Engineer: What surface does this nanobody cover on its target, phosphoenolpyruvate carboxykinase from Pseudomonas?

Analyst: A mostly helical patch with a little adjoining loop. Every structure and outcome here is a computed prediction, with no assay behind it.

Engineer: The target sequence is MGFNNFSDELAVLEIVRSANFVRPGKLTSGQIYLALIRLQSDVPAAGEFMAMIDELVKEGLLVSAAVLEHDISFPYVQHIVLGVTETGAAVLENLSFQADLFYM

The starting nanobody is QVQLQESGGGLVQAGGSLRLSCAASERTLSDYNMGWFRQGPGKEREFAAAIRWSSGRTYYADSVKGRFTISRDNDKNTVYLQMNSLKPDDTAVYYCAALPEGRPFLYFLLGEDLYWGQGTQVTVSS

A model of the two together, with the target as the first chain:
């Protein structure tokens, strides 16, 4: 039973990679959050999720084209995400192989 | 480079608790994200817990979630692993690990770019 609560970060990378493969385009942090909610019953609160996206961008795993300013009705800064970086894609590929090793 | 030393391991009865400590020398832990791994007899080393230094957000393997708690004390330059409701399957050598800030946090799952402590033995008797 090797996988852990990193599943939110990995699901985000997979959502973004899959969306770019099918239809290249921009995803806001909010659109990614909605996709995560559809995939999982247990998701972070909105503020924690937005911080997680910011961290993935700062760590060089997601490509951000721009930042949408917050307003009173939605007090979170959002990224406009273009895709997964080469490093982010490598993380996804390596974890697929290492998941087999973790169970050994 | 950072040097890590674990302590607090030992023998404990099933259902018991232990607290592991990981102290750093040569460098402050504020430059690192910190984690714990374990390696049971005949098993591969596996991720147990991690903490982002900047936000304090914690992450746990499913096998320990709800029973283990990672925390840090910046004043003591120390990271802790509180282990409760211990089971015989928790028997392992526990390793502290440091990931330089700025590296992708998901490297904890890959075991990439980590600095390792020497390990401390935890044995849980039934």
């Amino acid at each position: 039973m090797g996988f852990n609560n990193f599943s939110d970060e990995l699901a985000v990378l997979e959502i973004v990679r899959s969306a770019n493969f099918v239809r290249p385009g921009k995803l806001t942090s909010g659109q990614i959050y909605l996709a995560l909610i559809r995939l999982q019953s247990d998701v972070p609160a909105a503020g924690e999720f937005m911080a997680m996206i910011d961290e993935l961008v700062k760590e060089g795993l997601l490509v951000s084209a721009a930042v949408l300013e917050h307003d009173i009705s939605f007090p979170y800064v959002q990224h406009i995400v273009l895709g997964v970086t080469e490093t982010g894609a490598a993380v996804l590929e390596n974890l697929s192989f290492q998941a087999d090793l973790f169970y050994m | 480079q950072v040097q890590l030393q674990e302590s607090g391991g030992g023998l404990v009865q099933a259902g018991g608790s232990l607290r592991l400590s990981c102290a750093a020398s040569e460098r402050t832990l504020s430059d690192y994200n910190m984690g714990w791994f374990r390696q049971g007899p005949g098993k591969e080393r596996e991720f147990a817990a991690a903490i982002r230094w900047s936000s304090g957000r914690t992450y746990y393997a499913d096998s320990v979630k709800g029973r283990f708690t990672i925390s840090r004390d910046n004043d003591k330059n120390t990271v802790y692993l509180q282990m409760n409701s211990l089971k015989p399957d928790d028997t392992a050598v526990y390793y502290c690990a440091a990931l330089p800030e700025g590296r992708p946090f998901l490297y904890f799952l890959l075991g990439e770019d980590l600095y390792w402590g020497q390990g401390t033995q935890v044995t849980v008797s039934s």

Numbering is sequential along each chain, with no antibody scheme. The start has no reliable pose, so its contacts are unknown. Is the mutant with R52H in CDR2 and F105S and Y107K in CDR3 a predicted gain, loss or neutral?

Analyst: A predicted loss. It has no reliable pose either, so contacts can't explain why. The start remains the current lead.

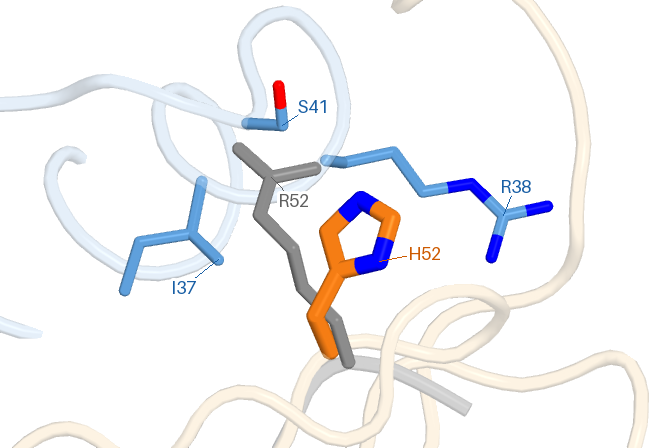
R52H near target I37, R38 and S41, with the old binder laid onto the new pose, the old side chain gray, the new orange and target residues blue. Here and below, any dashes link polar atoms that lie close in one sampled model; the description keeps to bonds found in a majority of the models.

Engineer: Should I expect Y59N in CDR2, with F108E and L110T in CDR3, to boost binding?

Analyst: No, expect a decline. Three large hydrophobic side chains turn polar, but the placement is too uncertain to interpret.

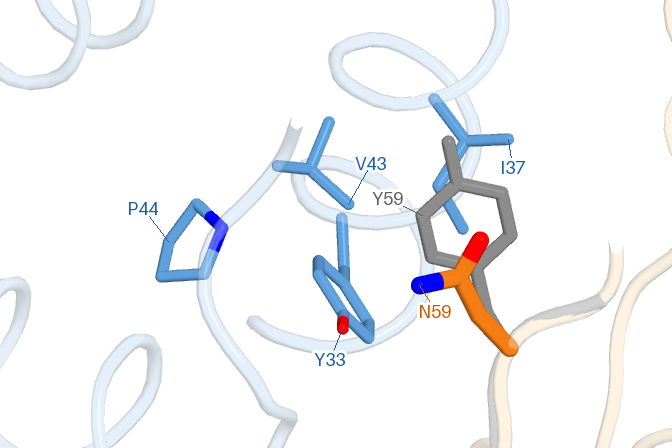
Y59N near target Y33, I37, V43 and P44, with the old binder laid onto the new pose.

Engineer: Would you expect R57F in CDR2 and G111K in CDR3 to loosen the hold?

Analyst: No, the predicted hold is far tighter, and this becomes the current lead. A defined pose appears, with F57 against target F3, E48 and A51, while K111 makes no lasting contact. The ring plausibly suits that partly nonpolar surface, though the edits aren't separated.

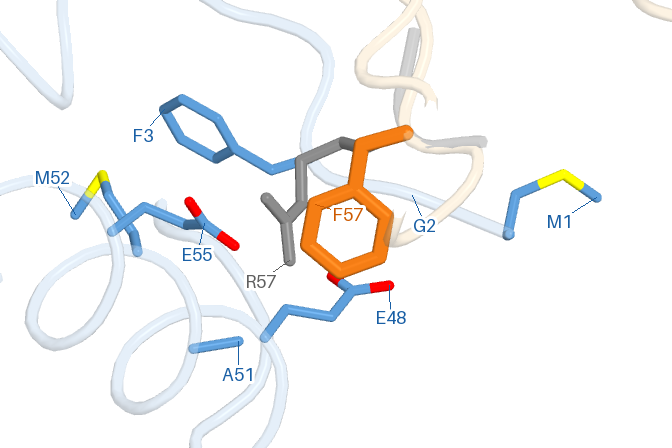
R57F with target F3, E48, A51 and M52.

Engineer: Take F57R and L110E. F57 has those contacts, and L110 rests on target V91, N94 and L95. Do they compromise binding relative to the current lead?

Analyst: Yes, severely, by the prediction, and the pose becomes uncertain. Both edits put charge on largely nonpolar surface, where shedding water is probably costly.

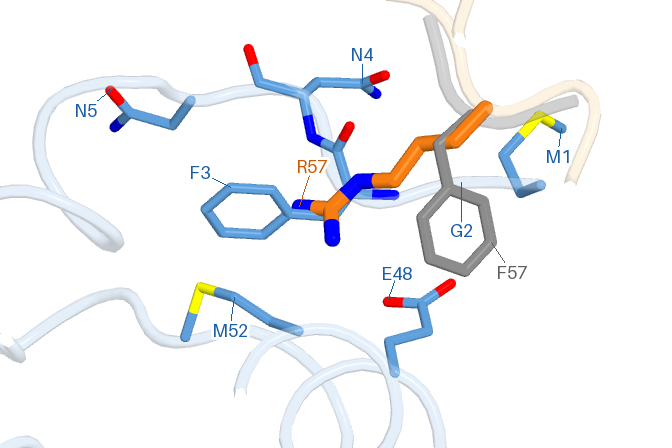
F57R near target F3, E48 and M52, overlaid on the earlier pose.

Engineer: Would F57Q with P104F count as affinity-maturing? F57 lies on target F3, E48 and A51, and P104 in CDR3 meets target L61.

Analyst: No, predicted affinity erodes sharply, leaving no dependable pose. Glutamine lacks the flat hydrophobic face, and replacing proline may reshape the loop.

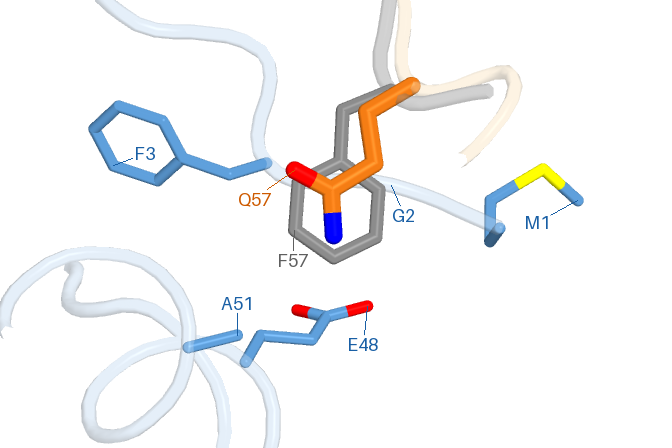
F57Q near target F3, E48 and A51, overlaid on the earlier pose.

Engineer: Now R52Q, T58P and Y59A. R52 forms salt bridges with target E9, E55 and E59. T58 grazes target F3 and N4, while Y59 lies along N4, N5 and F6 and hydrogen-bonds to E9. Gain, loss or neutral?

Analyst: A large predicted loss, with no settled pose. Glutamine can't balance the acidic cluster, alanine lacks the ring and hydroxyl, and proline may distort the backbone. Any could contribute.

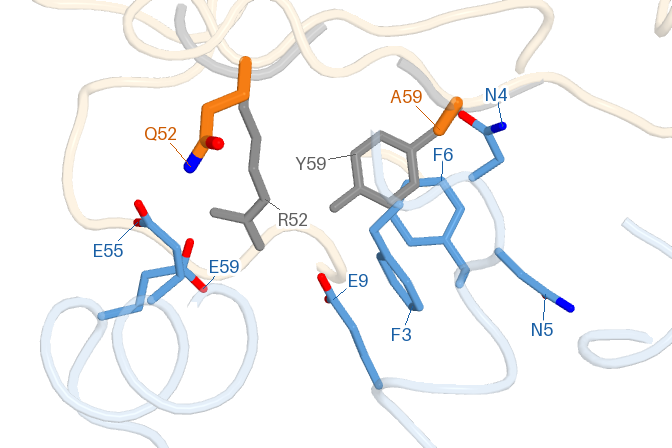
Y59A and R52Q near target F6, E9, E55 and E59, overlaid on the earlier pose.

Engineer: Should I expect a boost from F57V and L110Y? The old residues cover target F3, E48 and A51, and V91, N94 and L95, respectively.

Analyst: No, expect a decline, although a pose survives. Y110 keeps the same partners, but V57 reaches only target N4. Valine may be too short to replace the ring.

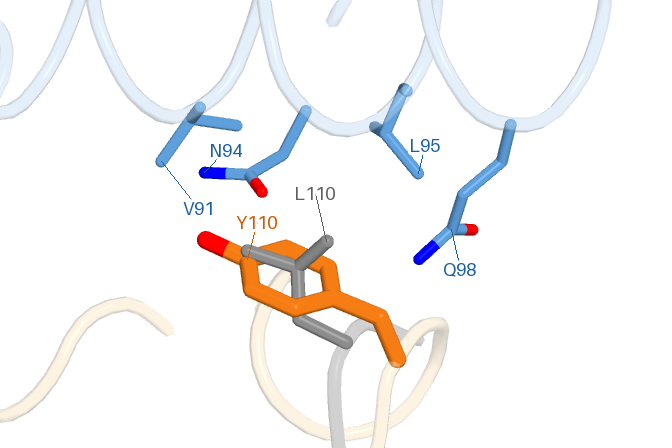
L110Y with target V91, N94, L95 and Q98.

Engineer: Would F57Y and L109Y loosen the hold? F57 still sits by target F3, E48 and A51, and L109 in CDR3 contacts target F6 and L95.

Analyst: Yes, the modelled hold is far looser and the placement unreliable. A buried hydroxyl at 57 or extra bulk at 109 might be responsible.

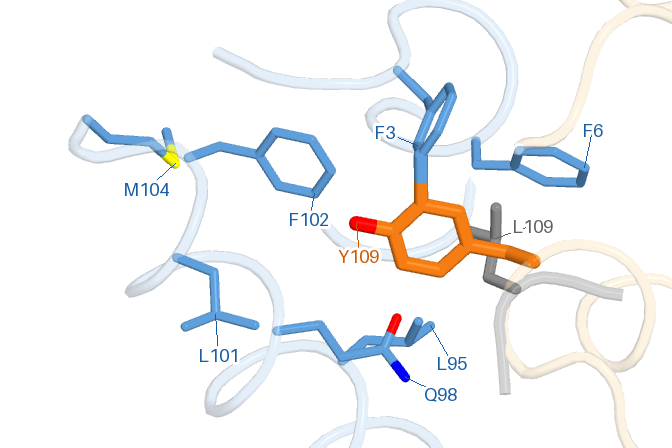
L109Y with target F3, F6, L95 and Q98.

Engineer: Next, S55T in CDR2 and L106E in CDR3. S55 has no lasting contact, and L106 nestles against target F6, L10 and V91. Do these compromise binding?

Analyst: No, they're a predicted improvement and enter the current lead. T55 meets target E55, and binder Y59 adds packing against E9. E106 touches target F6, V91 and L95, but sits near the like charges of E9 and E59. The added packing may outweigh that repulsion, so glutamate itself isn't shown to help.

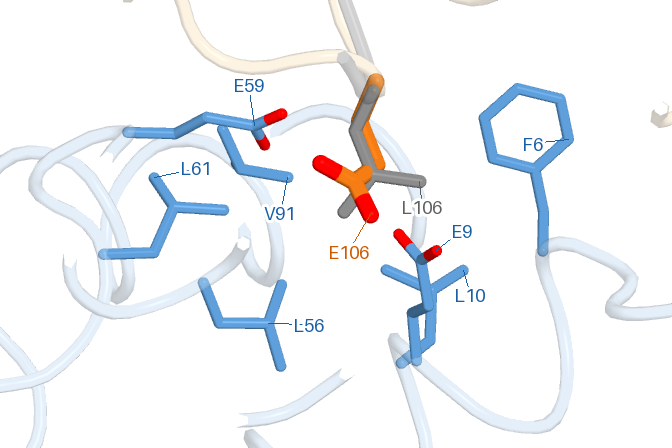
L106E with target F6, E9, L10, E59 and V91.

Engineer: Would P100E and D113E mature affinity? Neither CDR3 residue has a steady target contact.

Analyst: Yes, predicted affinity rises, and both join the current lead. Neither glutamate has a steady contact either, so the interface doesn't explain the gain.

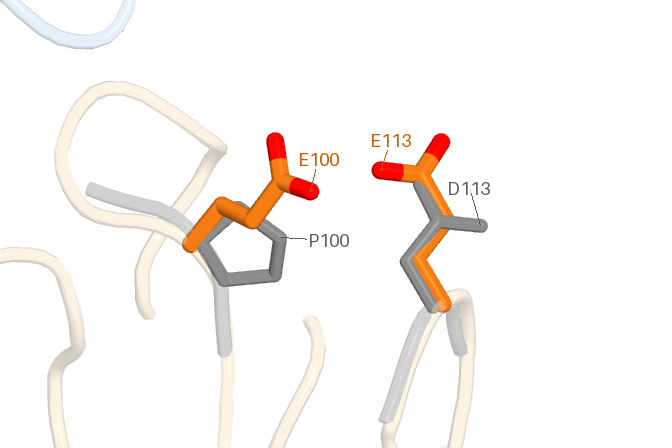
P100E and D113E, with no target residue close enough to draw.

Engineer: How would you label L109N with L110I? L109 touches target F6 and L95, and L110 now touches N94 and L95.

Analyst: A large predicted loss, without a trustworthy pose. Asparagine brings a polar amide to a greasy patch, and isoleucine's earlier branching may fit poorly.

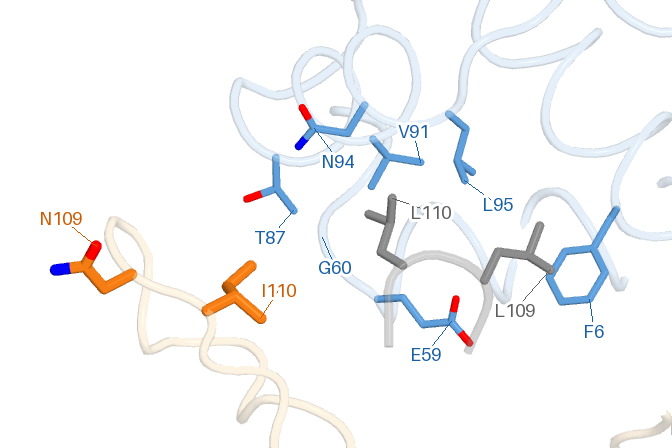
L110I and L109N near target F6, V91, N94 and L95, overlaid on the earlier pose.

Engineer: Should R52G, G102L and L110K boost binding? R52 bridges the three target glutamates, G102 in CDR3 brushes target K58 and E59, and L110 lies on N94 and L95.

Analyst: No, expect a steep decline and an uncertain pose. Glycine can't form the salt bridges, leucine may crowd the loop, and lysine brings charge beside target L95.

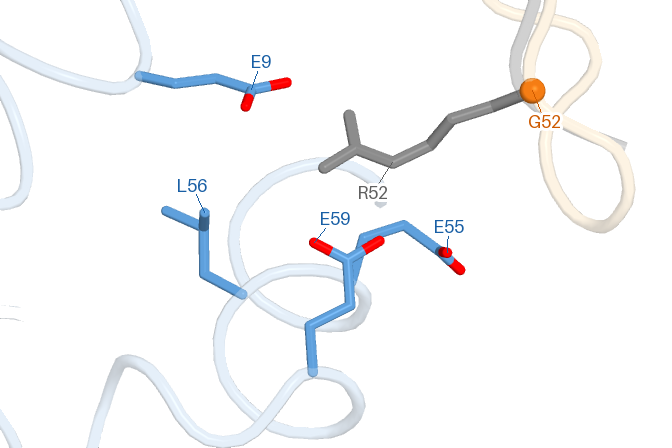
R52G near target E9, E55 and E59, overlaid on the earlier pose.

Engineer: Would Y59M and E106K loosen the hold? Y59 contacts target N5, F6 and E9, hydrogen-bonding to E9. E106 lies on target F6, V91 and L95, near acidic E9 and E59.

Analyst: Yes, greatly, in the prediction, and no clear pose remains. Reversing the charge looks attractive, but lysine may fit badly or repel binder R52. Methionine also forfeits the tyrosine's hydrogen bond, which could mask any benefit.

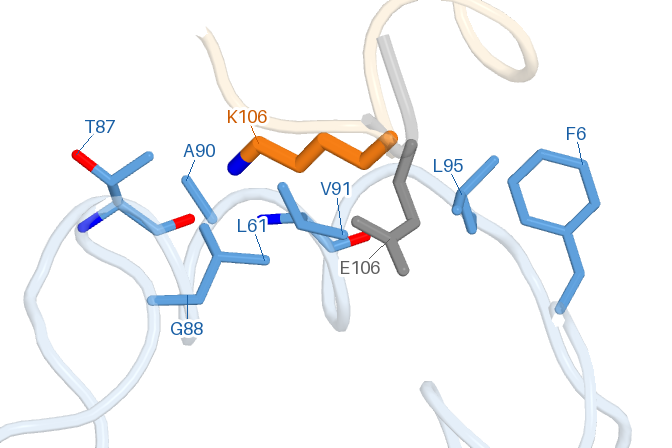
E106K near target F6, L61, V91 and L95, overlaid on the earlier pose.

Engineer: Consider S54R and T58L in CDR2 with E112L in CDR3. S54 hydrogen-bonds to target E55, T58 skims target F3 and N5, and E112 has no steady partner. Is binding compromised?

Analyst: No, it's predicted to improve, making this the current lead. R54 forms a salt bridge with target E55, despite the like charge of target K58 nearby, and neither leucine makes lasting contact. The bridge is a plausible cause, though it isn't isolated.

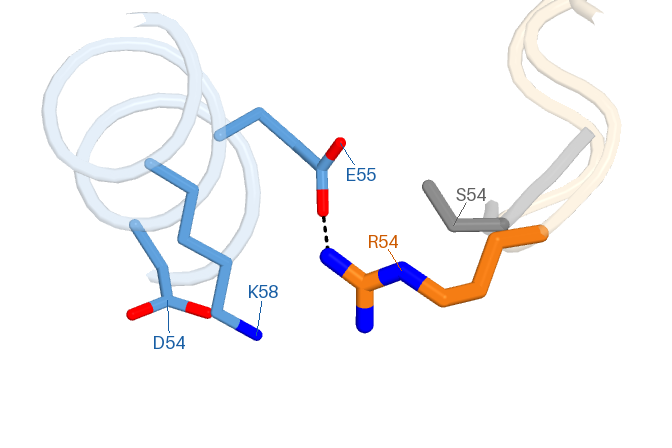
S54R with target D54, E55 and K58.

Engineer: Are P104L, F105H and L109Y affinity-maturing? P104 meets target L61, and L109 meets F6 and L95. F105 leans on target F6, with a backbone hydrogen bond to E59.

Analyst: No, computed affinity falls sharply and the pose is unresolved. Losing proline's rigidity and adding polar groups around target F6 may both hurt.

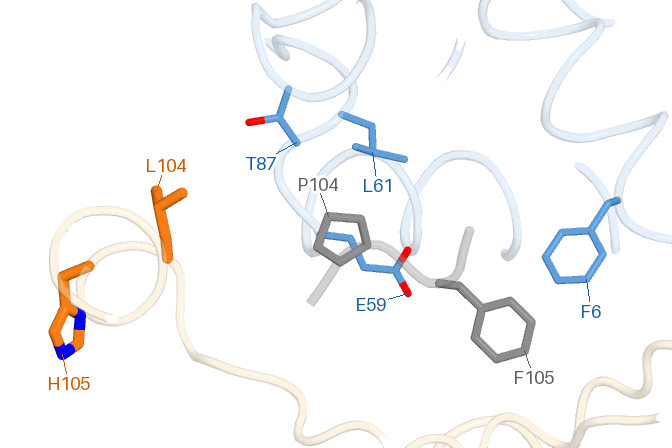
P104L and F105H near target F6, E59 and L61, overlaid on the earlier pose.

Engineer: And R52N with F105V? R52 pairs with target E9, E55 and E59, and F105 contacts F6 and E59. Gain, loss or neutral?

Analyst: A large predicted loss. N52 offers just a hydrogen bond to target E55, and V105 keeps F6 but loses the backbone bond. Binder Y107 also leaves target V91. These losses probably outweigh any relief from binder E101 moving away from target E55.

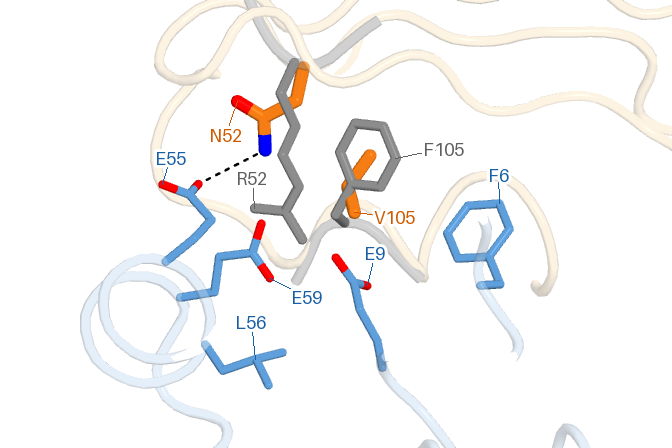
R52N and F105V with target F6, E9, E55 and E59.

Engineer: Which design is best overall?

Analyst: The one carrying S54R, S55T, R57F, T58L, P100E, L106E, G111K, E112L and D113E. It is predicted to bind far better than the start, with a confident interface.

Its sequence is QVQLQESGGGLVQAGGSLRLSCAASERTLSDYNMGWFRQGPGKEREFAAAIRWRTGFLYYADSVKGRFTISRDNDKNTVYLQMNSLKPDDTAVYYCAALEEGRPFEYFLLKLELYWGQGTQVTVSS

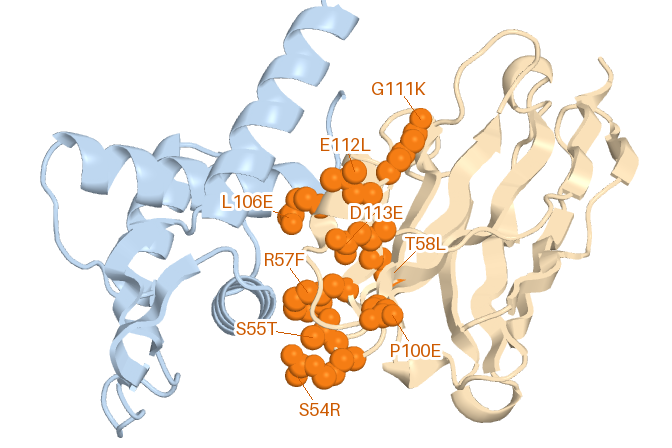
The whole final complex, with the target pale blue, the binder pale orange and side chains that differ from the start as orange spheres.

Engineer: What does this target want from a binder?

Analyst: The predictions favor positive charge facing its acidic cluster, with binder R52 bridging E9, E55 and E59, and R54 and T55 also meeting E55. They favor phenylalanine at binder 57, finally against target E48, A51 and M52, and tyrosine at 59, covering N5 and F6 and hydrogen-bonding to E9.

The target's hydrophobic patch of F6, L61, V91 and L95 is covered mainly by nonpolar or aromatic binder residues: framework F47 and CDR3's P104, F105, Y107, L109 and L110. E106 is a tolerated exception.

The predictions argue against neutralizing binder 52, replacing the rings at 57, 59, 104 or 105, or making 109 or 110 polar or charged. Every mutant combines edits, so each position's individual role remains an inference.